# Tracing the interface of a minibinder against RelE/StbE

The target was the mRNA interferase RelE/StbE from Bacillales, a member of a family of bacterial toxins that cleave messenger RNA. Its site was mostly helical, with a hydrophobic patch bordered by polar and charged side chains, and a strand and loop along one edge.

Target sequence: MKTLEDLQKIIIEKYGVELKFTEEVKKDLKAVNKGKRQSILLEILRRAKNGPLFKPDGVAESLHGSLTGFAKIKSKSLNVRIIYRPVNDVPIRMEIIAIGPRDKRKAYKLAMERLDRFFAEMDD

Starting binder, 80 residues: DHAARVARALDFTPRQARLLELISRAARARFRRLARGSGLSRRERREAEEEYVAEFAFVGAVLIIVDLDEGEEFLRELRR

Predicted starting complex, target first:
């Protein structure tokens, strides 16, 4: 947990990005081995560096349907998709909703199942 | 290999990947020096070594992503 807080501090200090996790995403991270968890966190850092907002302000593209306004980070070698909402505020926020298998049906289904809880945690 | 796995996952350039490899090697060498009189069994030493290297590789990868020069400085400090 200290490693995650240290990463959050680096990301906000270097890039002006507040990285936020739901309780469910914290469980997603604990469910994978330490090496995979570290690599997932590095992918998130890279997105924060490259610009987490939607194009042209960042590099992200919006998903569709009920996940409109959400973005994805996908990793072939980790076999994961990371789903987050970019919020163009001060600081910019990266609000993670799901870390799931690279299979997009499973990752998107997971995010969709979490929407109500996600908005309750992030907007309250 | 963890360092190689990280480098592939993050699409590191060859320079970034090489630097992470060197950091991992330096961390391993440092651990082996520190652990020489530790009293650990061979199995315990191997497990502690891999954990030590993985932590330094993670810190190294963070620095490399932020600024390659910081990654290079970390390598120099590790070799000191």
């Amino acid at each position: 947990m200290k490693t995650l807080e240290d990463l959050q501090k680096i990301i906000i200090e270097k890039y002006g990005v507040e990285l936020k996790f739901t309780e469910e995403v914290k469980k997603d991270l604990k469910a994978v081995n330490k090496g995979k968890r570290q690599s997932i966190l590095l992918e998130i850092l890279r997105r924060a560096k490259n610009g987490p907002l939607f194009k042209p302000d960042g590099v992200a593209e919006s998903l569709h349907g009920s996940l409109t306004g959400f973005a994805k980070i996908k990793s072939k070698s980790l076999n994961v998709r990371i789903i987050y909402r970019p919020v163009n505020d001060v600081p910019i926020r990266m609000e993670i909703i799901a870390i799931g298998p690279r299979d997009k049906r499973k990752a998107y289904k997971l995010a969709m199942e979490r929407l109500d809880r996600f908005f309750a945690e992030m907007d309250d | 290999d963890h360092a190689a796995r990280v480098a592939r996952a993050l699409d590191f350039t060859p320079r970034q990947a090489r630097l992470l490899e060197l950091i991992s090697r330096a961390a391993r060498a440092r651990f082996r020096r520190l652990a020489r009189g530790s009293g650990l069994s061979r199995r315990e030493r191997r497990e502690a070594e891999e954990e030590y290297v993985a932590e330094f590789a993670f810190v190294g990868a963070v620095l490399i992503i932020v600024d390659l020069d910081e990654g290079e400085e970390f390598l120099r400090e590790l070799r000191r």

All structures and effects on binding described here came from computational prediction, and none was measured in a laboratory.

In the starting model, binder helix 3 laid F58, A61, V62 and I65 across the patch around target L42 and L45. Binder helix 1 placed A9 against target L78 and L10 against target L42 and E43. At the rim, binder E55 and E70 formed salt bridges with target K34 and K14, respectively. Each step mutated the best binder so far, called the parent sequence.

## Step 1: Position 70

Mutating E to D at position 70 was likely neutral for binding, and the parent sequence stayed. The shorter aspartate lost the salt bridge from helix 4 to target K14, while binder V62 gained a contact with target L7. Either the bridge was worth little, as is common for exposed ion pairs, or the new packing offset its loss.

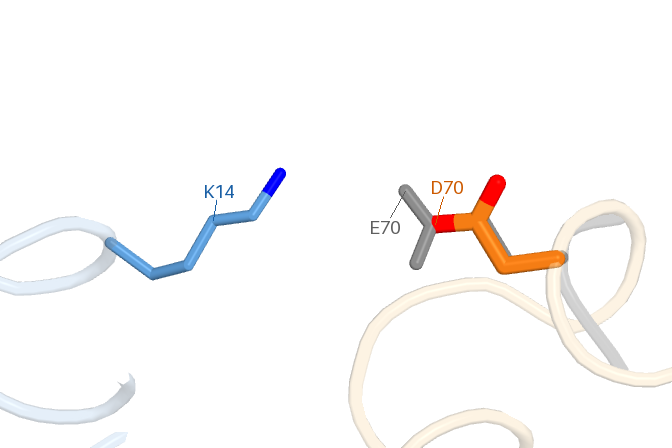
E to D at position 70 beside target K14, with the old side chain gray, the new one orange and target residues blue. Each close-up shows one of several predicted models, with close polar atoms joined by dashes; the discussion ignores those that don't recur across predictions.

## Step 2: Position 55

E to W at position 55 against the parent sequence was a predicted tie, and was not kept. Tryptophan traded the salt bridge with target K34 for packing against target T3, and binder H2 lost its hydrogen bond to target Q38. This position apparently tolerated very different chemistry.

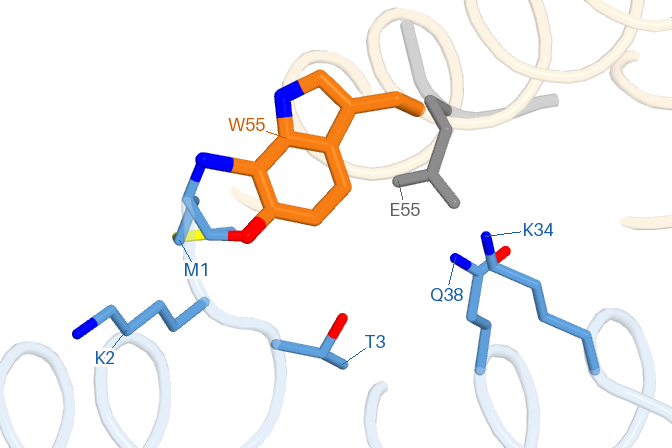
E to W at position 55, with target T3, K34 and Q38.

## Step 3: Positions 9, 61 and 65

Together, A to Q at position 9, A to V at position 61 and I to V at position 65 reduced predicted affinity and were discarded. In the parent sequence, A9 touched target L78, A61 met target L42, and I65 covered target L42 and L45. The variant could not be placed reliably, so no new contacts explained the loss, and no single mutation could be blamed.

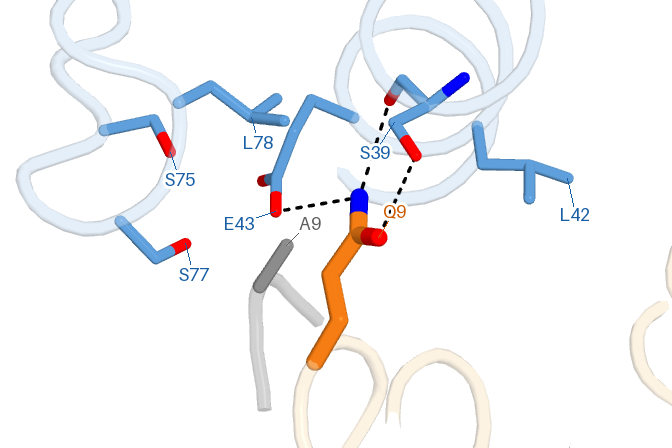
A to Q at position 9, with target S39, S77 and L78.

## Step 4: Position 9

In terms of predicted binding, A to N at position 9 was neither a gain nor a loss, so alanine stayed. Asparagine kept the contact with target L78 and added hydrogen bonds to target S39 and S77. Those bonds may only have repaid the cost of stripping water from the polar groups.

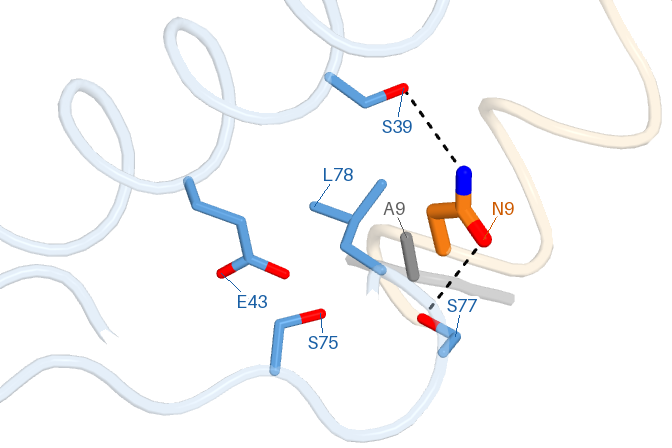
A to N at position 9, with target S39, S77 and L78.

## Step 5: Position 58

F to L at position 58 was predicted to underperform the parent sequence by a wide margin, and was dropped. The phenylalanine ring had rested against target T3, Q38 and L42, whereas the leucine variant had no dependable binding mode. Hydrophobicity alone seemed insufficient, perhaps because leucine lacks the reach and flat face to span those residues.

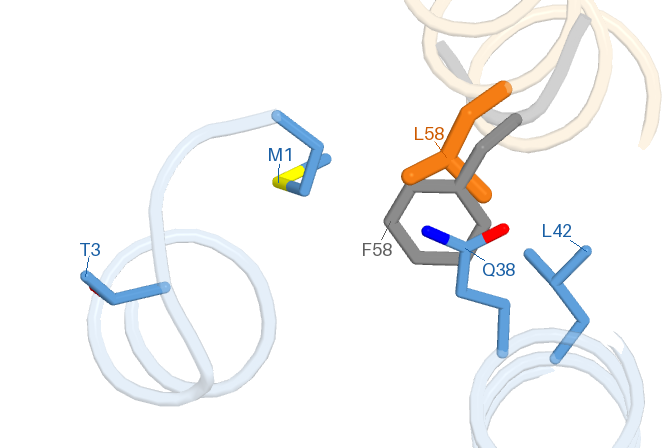
F to L at position 58, with target T3, Q38 and L42.

## Step 6: Position 58

F to E at position 58 was likely very detrimental to binding, and phenylalanine was retained. The position of the mutated binder was uncertain. In the original arrangement, glutamate would have removed the ring's packing and brought a charge next to target L42, probably at a considerable cost in desolvation.

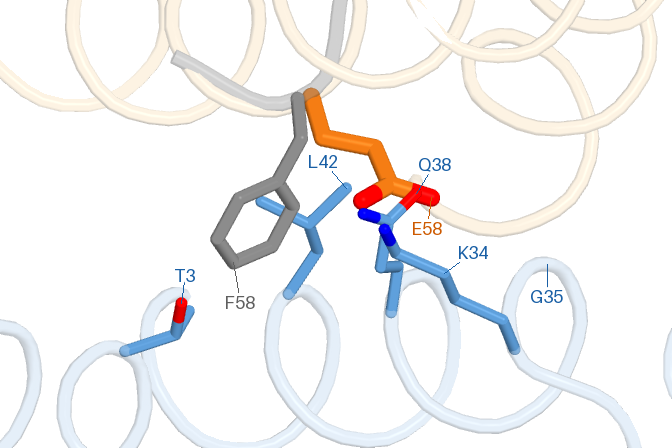
F to E at position 58, laid onto the parent's pose, with target T3, Q38 and L42.

## Step 7: Positions 11, 58 and 62

Combining D to E at position 11, F to W at position 58 and V to E at position 62 left a large predicted advantage with the parent sequence, which stayed. Binder D11 had only grazed target R46, while F58 and V62 sat on the hydrophobic patch, the latter against target L45. No trustworthy complex emerged. A carboxylate facing leucine and an oversized ring were both plausible causes, but their effects could not be separated.

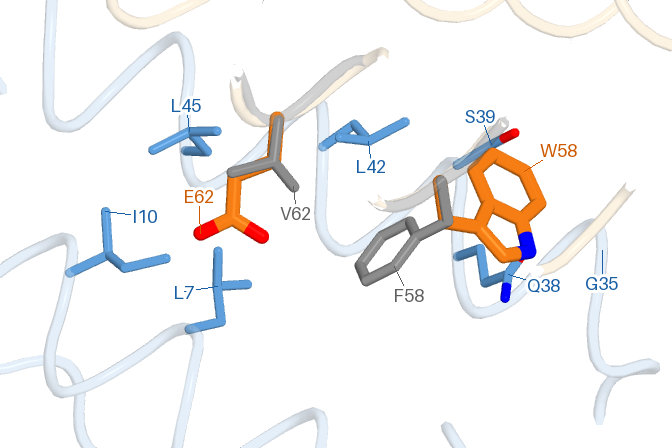
F to W at position 58 and V to E at position 62, laid onto the parent's pose, with target Q38, L42 and L45.

## Step 8: Positions 9, 37 and 58

A to L at position 9, G to R at position 37 and F to W at position 58 jointly lowered predicted affinity and were not carried forward. Binder G37 lay in a loop without a lasting target contact, while the other mutations enlarged side chains already touching the target. Crowding or lost loop flexibility may have contributed, but the variant's placement was too uncertain to tell.

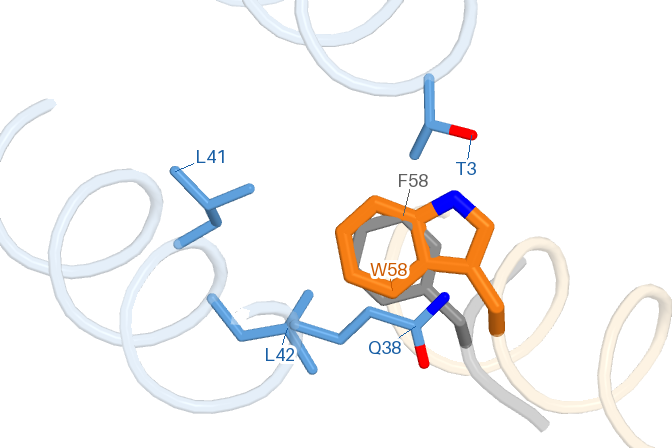
F to W at position 58, with target T3, Q38, L41 and L42.

## Step 9: Position 10

For predicted binding, L to N at position 10 was a large improvement, and the variant became the parent sequence. Leucine had packed against target L42 and E43, with its backbone hydrogen-bonded to target R46. Asparagine preserved the L42 contact and the backbone bond. It also settled against target S39, hydrogen-bonding to that residue's side chain and backbone as well as to target E43.

Nearby, binder D11 gained a hydrogen bond to target S77, although binder H2 lost its bond to target Q38. The likely lesson was that leucine had faced polar groups it could not satisfy, whereas a compact amide could both donate and accept hydrogen bonds.

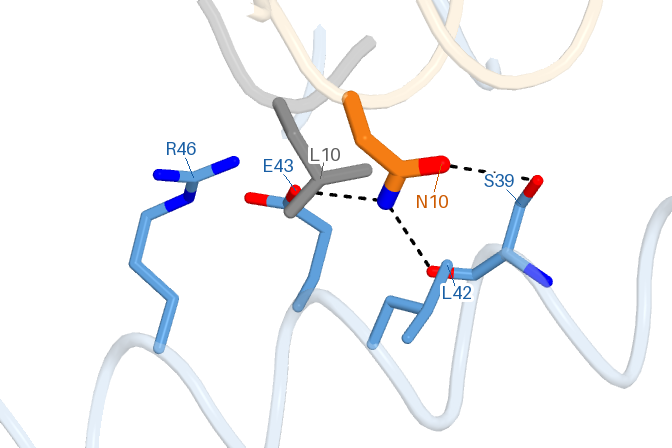
L to N at position 10, with target S39, L42, E43 and R46.

## Step 10: Position 9

A to S at position 9 was predicted to outperform the parent sequence and was carried forward alongside N10. Serine rested against target L78 just as alanine had, so the contacts did not explain the gain. The neutral asparagine of step 4 had been tried beside L10, which prevented a direct comparison of the two polar side chains.

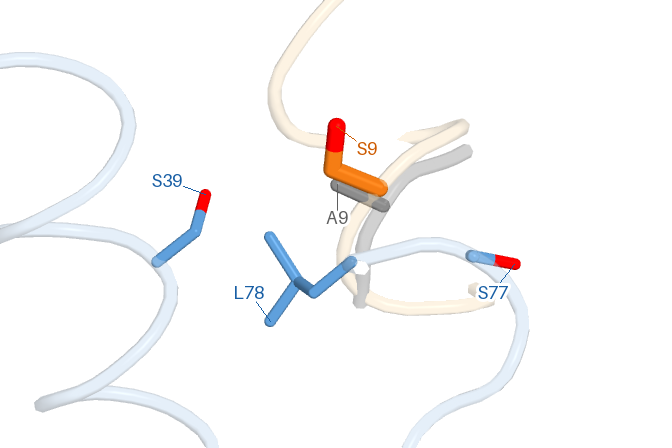
A to S at position 9, with target S39, S77 and L78.

## Step 11: Positions 8, 58 and 65

R to L at position 8, F to Y at position 58 and I to T at position 65 were together likely detrimental to binding, and were set aside. Position 8 only brushed target S77 with either side chain. Tyrosine kept the contacts with target Q38 and L42 but exchanged T3 for M1. Threonine kept target L45 and the backbone bond to K49, but traded L42 for R46, while binder V62 picked up target L42.

Adding hydroxyls and shrinking position 65 may have made a poorer cover for the hydrophobic patch, although none of these mutations was tried alone.

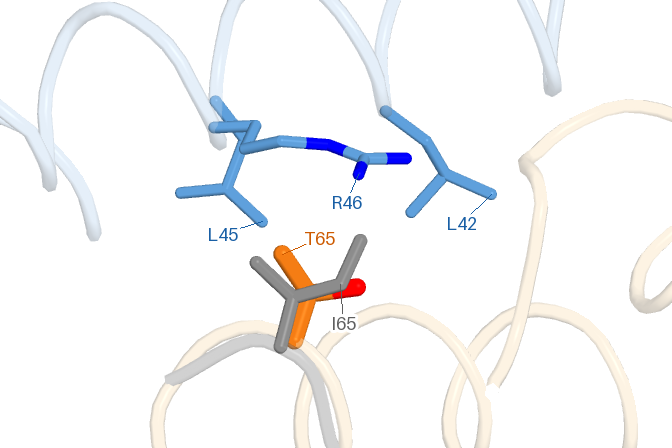
I to T at position 65, with target L42, L45 and R46.

## Step 12: Position 61

With A to W at position 61, the predicted advantage went heavily to the parent sequence, which was retained. The alanine methyl had sat directly against target L42, and the tryptophan variant found no convincing fit. There was probably too little room for an indole between the two helices.

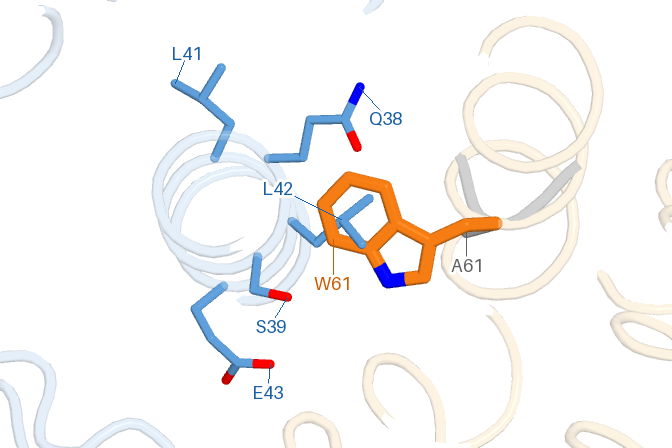
A to W at position 61, laid onto the parent's pose, with target Q38, S39 and L42.

## Step 13: Position 58

The mutation of F to T at position 58 sharply reduced predicted affinity and was rejected. The ring's contacts with target T3, Q38 and L42 gave way to a poorly defined complex. Threonine, leucine and glutamate differ widely in polarity, so their shared outcome pointed to loss of the large aromatic surface.

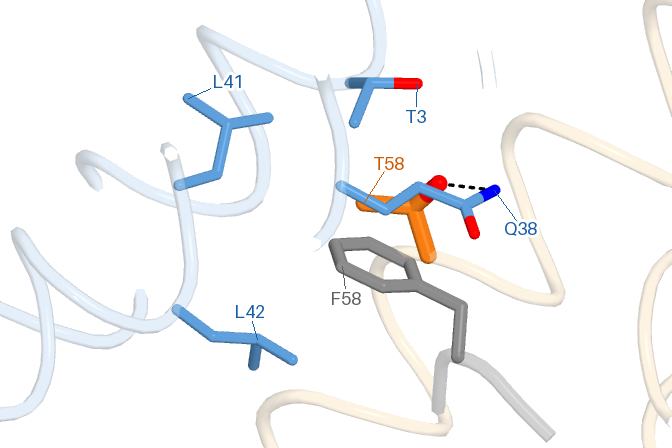
F to T at position 58, with target T3, Q38 and L42.

## Step 14: Positions 6, 11 and 65

In terms of modelled binding, V to Q at position 6, D to A at position 11 and I to D at position 65 were a major setback, and none was kept. Binder V6 had lightly touched target L42, D11 had bonded to target S77, and I65 had covered target L42 and L45. The variant could not be positioned with confidence. A charge over those leucines was an obvious suspect, but alanine also removed the group that could bond to S77.

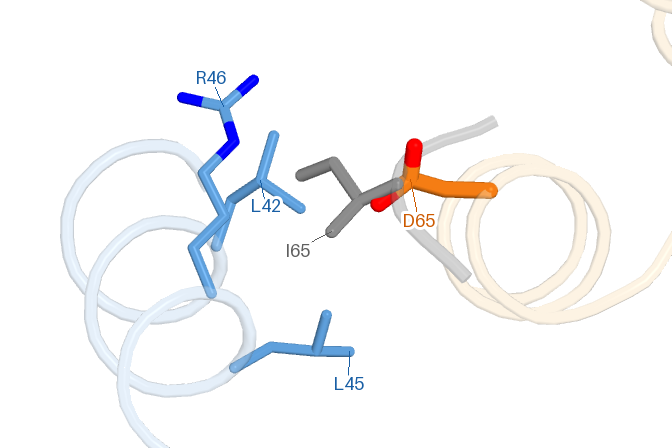
I to D at position 65, with target L42, L45 and R46.

## Step 15: Positions 11, 51 and 58

The set of D to N at position 11, E to D at position 51 and F to M at position 58 was predicted to fall far short of the parent sequence, which stayed. In that parent, D11 bonded to target S77, E51 formed a salt bridge with target K34, and F58 held its usual site. No reliable arrangement was found for the variant. Loss of the ring fitted the earlier results, though the other mutations could have contributed.

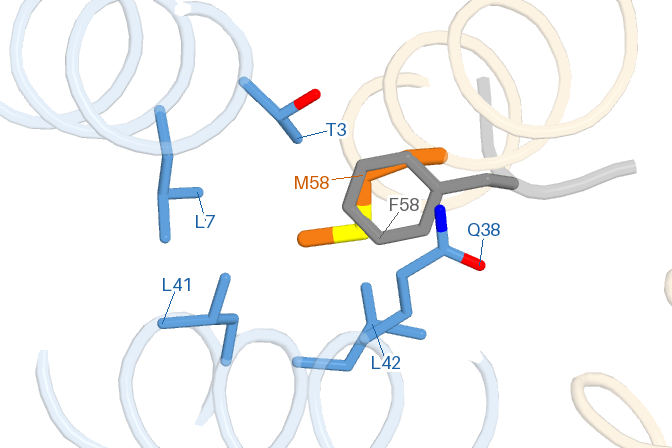
F to M at position 58, with target T3, Q38 and L42.

## Step 16: Position 11

D to F at position 11 was likely very harmful to binding and was not adopted. Phenylalanine gave up the hydrogen bond to target S77 and packed against target L42, E43 and R46. The binder shifted, S9 left target L78, and N10 lost its hydrogen bonds to target S39. The new packing seemed to come at the expense of a more valuable polar network.

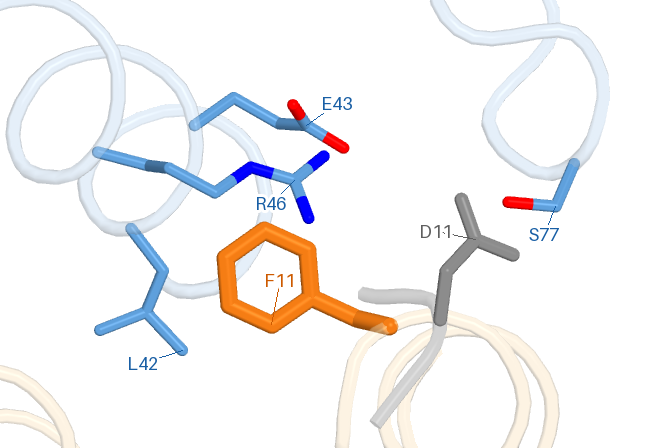
D to F at position 11, with target L42, E43, R46 and S77.

## Step 17: Positions 52, 54 and 66

Y to F at position 52, A to Q at position 54 and V to I at position 66 gave the variant a predicted advantage over the parent sequence, and all were kept. Position 52 made no persistent target contact before or after. Glutamine reached target K34, which alanine had not. Isoleucine kept valine's packing against target K14 and its backbone bond to target K49, and neighbouring binder I65 gained a contact with target R46. Broader packing at the rim may have helped, but the credit belonged to the set as a whole.

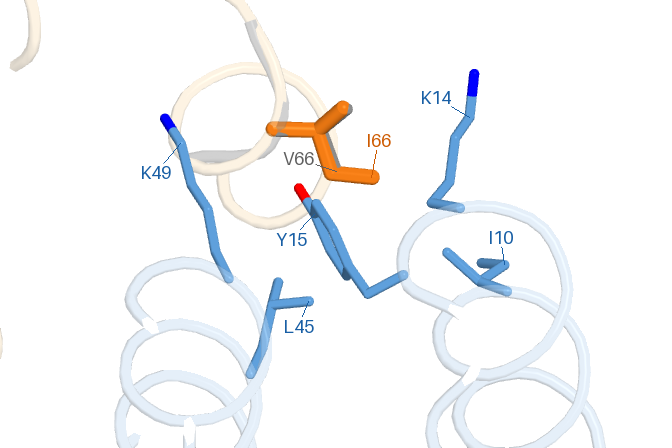
V to I at position 66, with target K14, Y15 and K49.

## The resulting design

The best design came from step 17 and was predicted to bind far better than the start. It carried the new residues S9, N10, F52, Q54 and I66. Its interface was modelled with confidence and again included the hydrogen bond from binder H2 to target Q38.

Final sequence: DHAARVARSNDFTPRQARLLELISRAARARFRRLARGSGLSRRERREAEEEFVQEFAFVGAVLIIIDLDEGEEFLRELRR

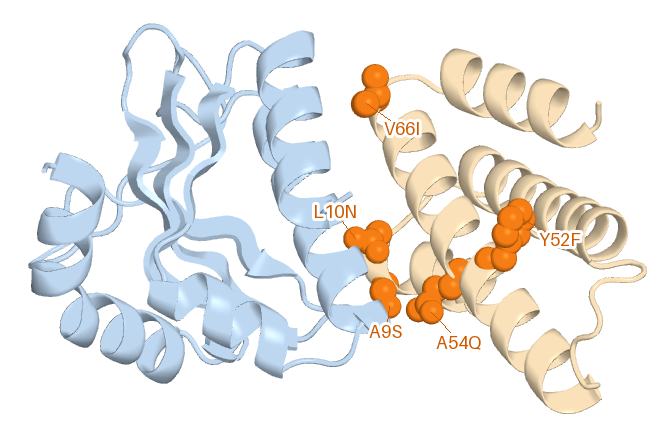
The whole final complex, with the target pale blue, the binder pale orange and side chains that differ from the start as orange spheres.

## What this target wants from a binder

The predictions favored a close-fitting hydrophobic face over target L42 and L45. Phenylalanine at binder position 58 was the clearest preference, since every single replacement fared far worse, and the other aromatics appeared only in losing combinations. Position 61 seemed to need a small side chain. Aliphatic residues at binder positions 62, 65 and 66 completed the face, though the evidence for them came from combined mutations.

Beside that face, the predictions favored short polar side chains: binder N10 bonding to target S39 and E43, binder D11 bonding to target S77, and binder S9 against target L78. The rim was more forgiving, as the salt bridge from either binder E55 or E70 could go with little predicted effect. The changes to avoid were removing the ring at position 58, putting a bulky aromatic at position 11 or 61 and, probably, placing a charge over the target's leucines.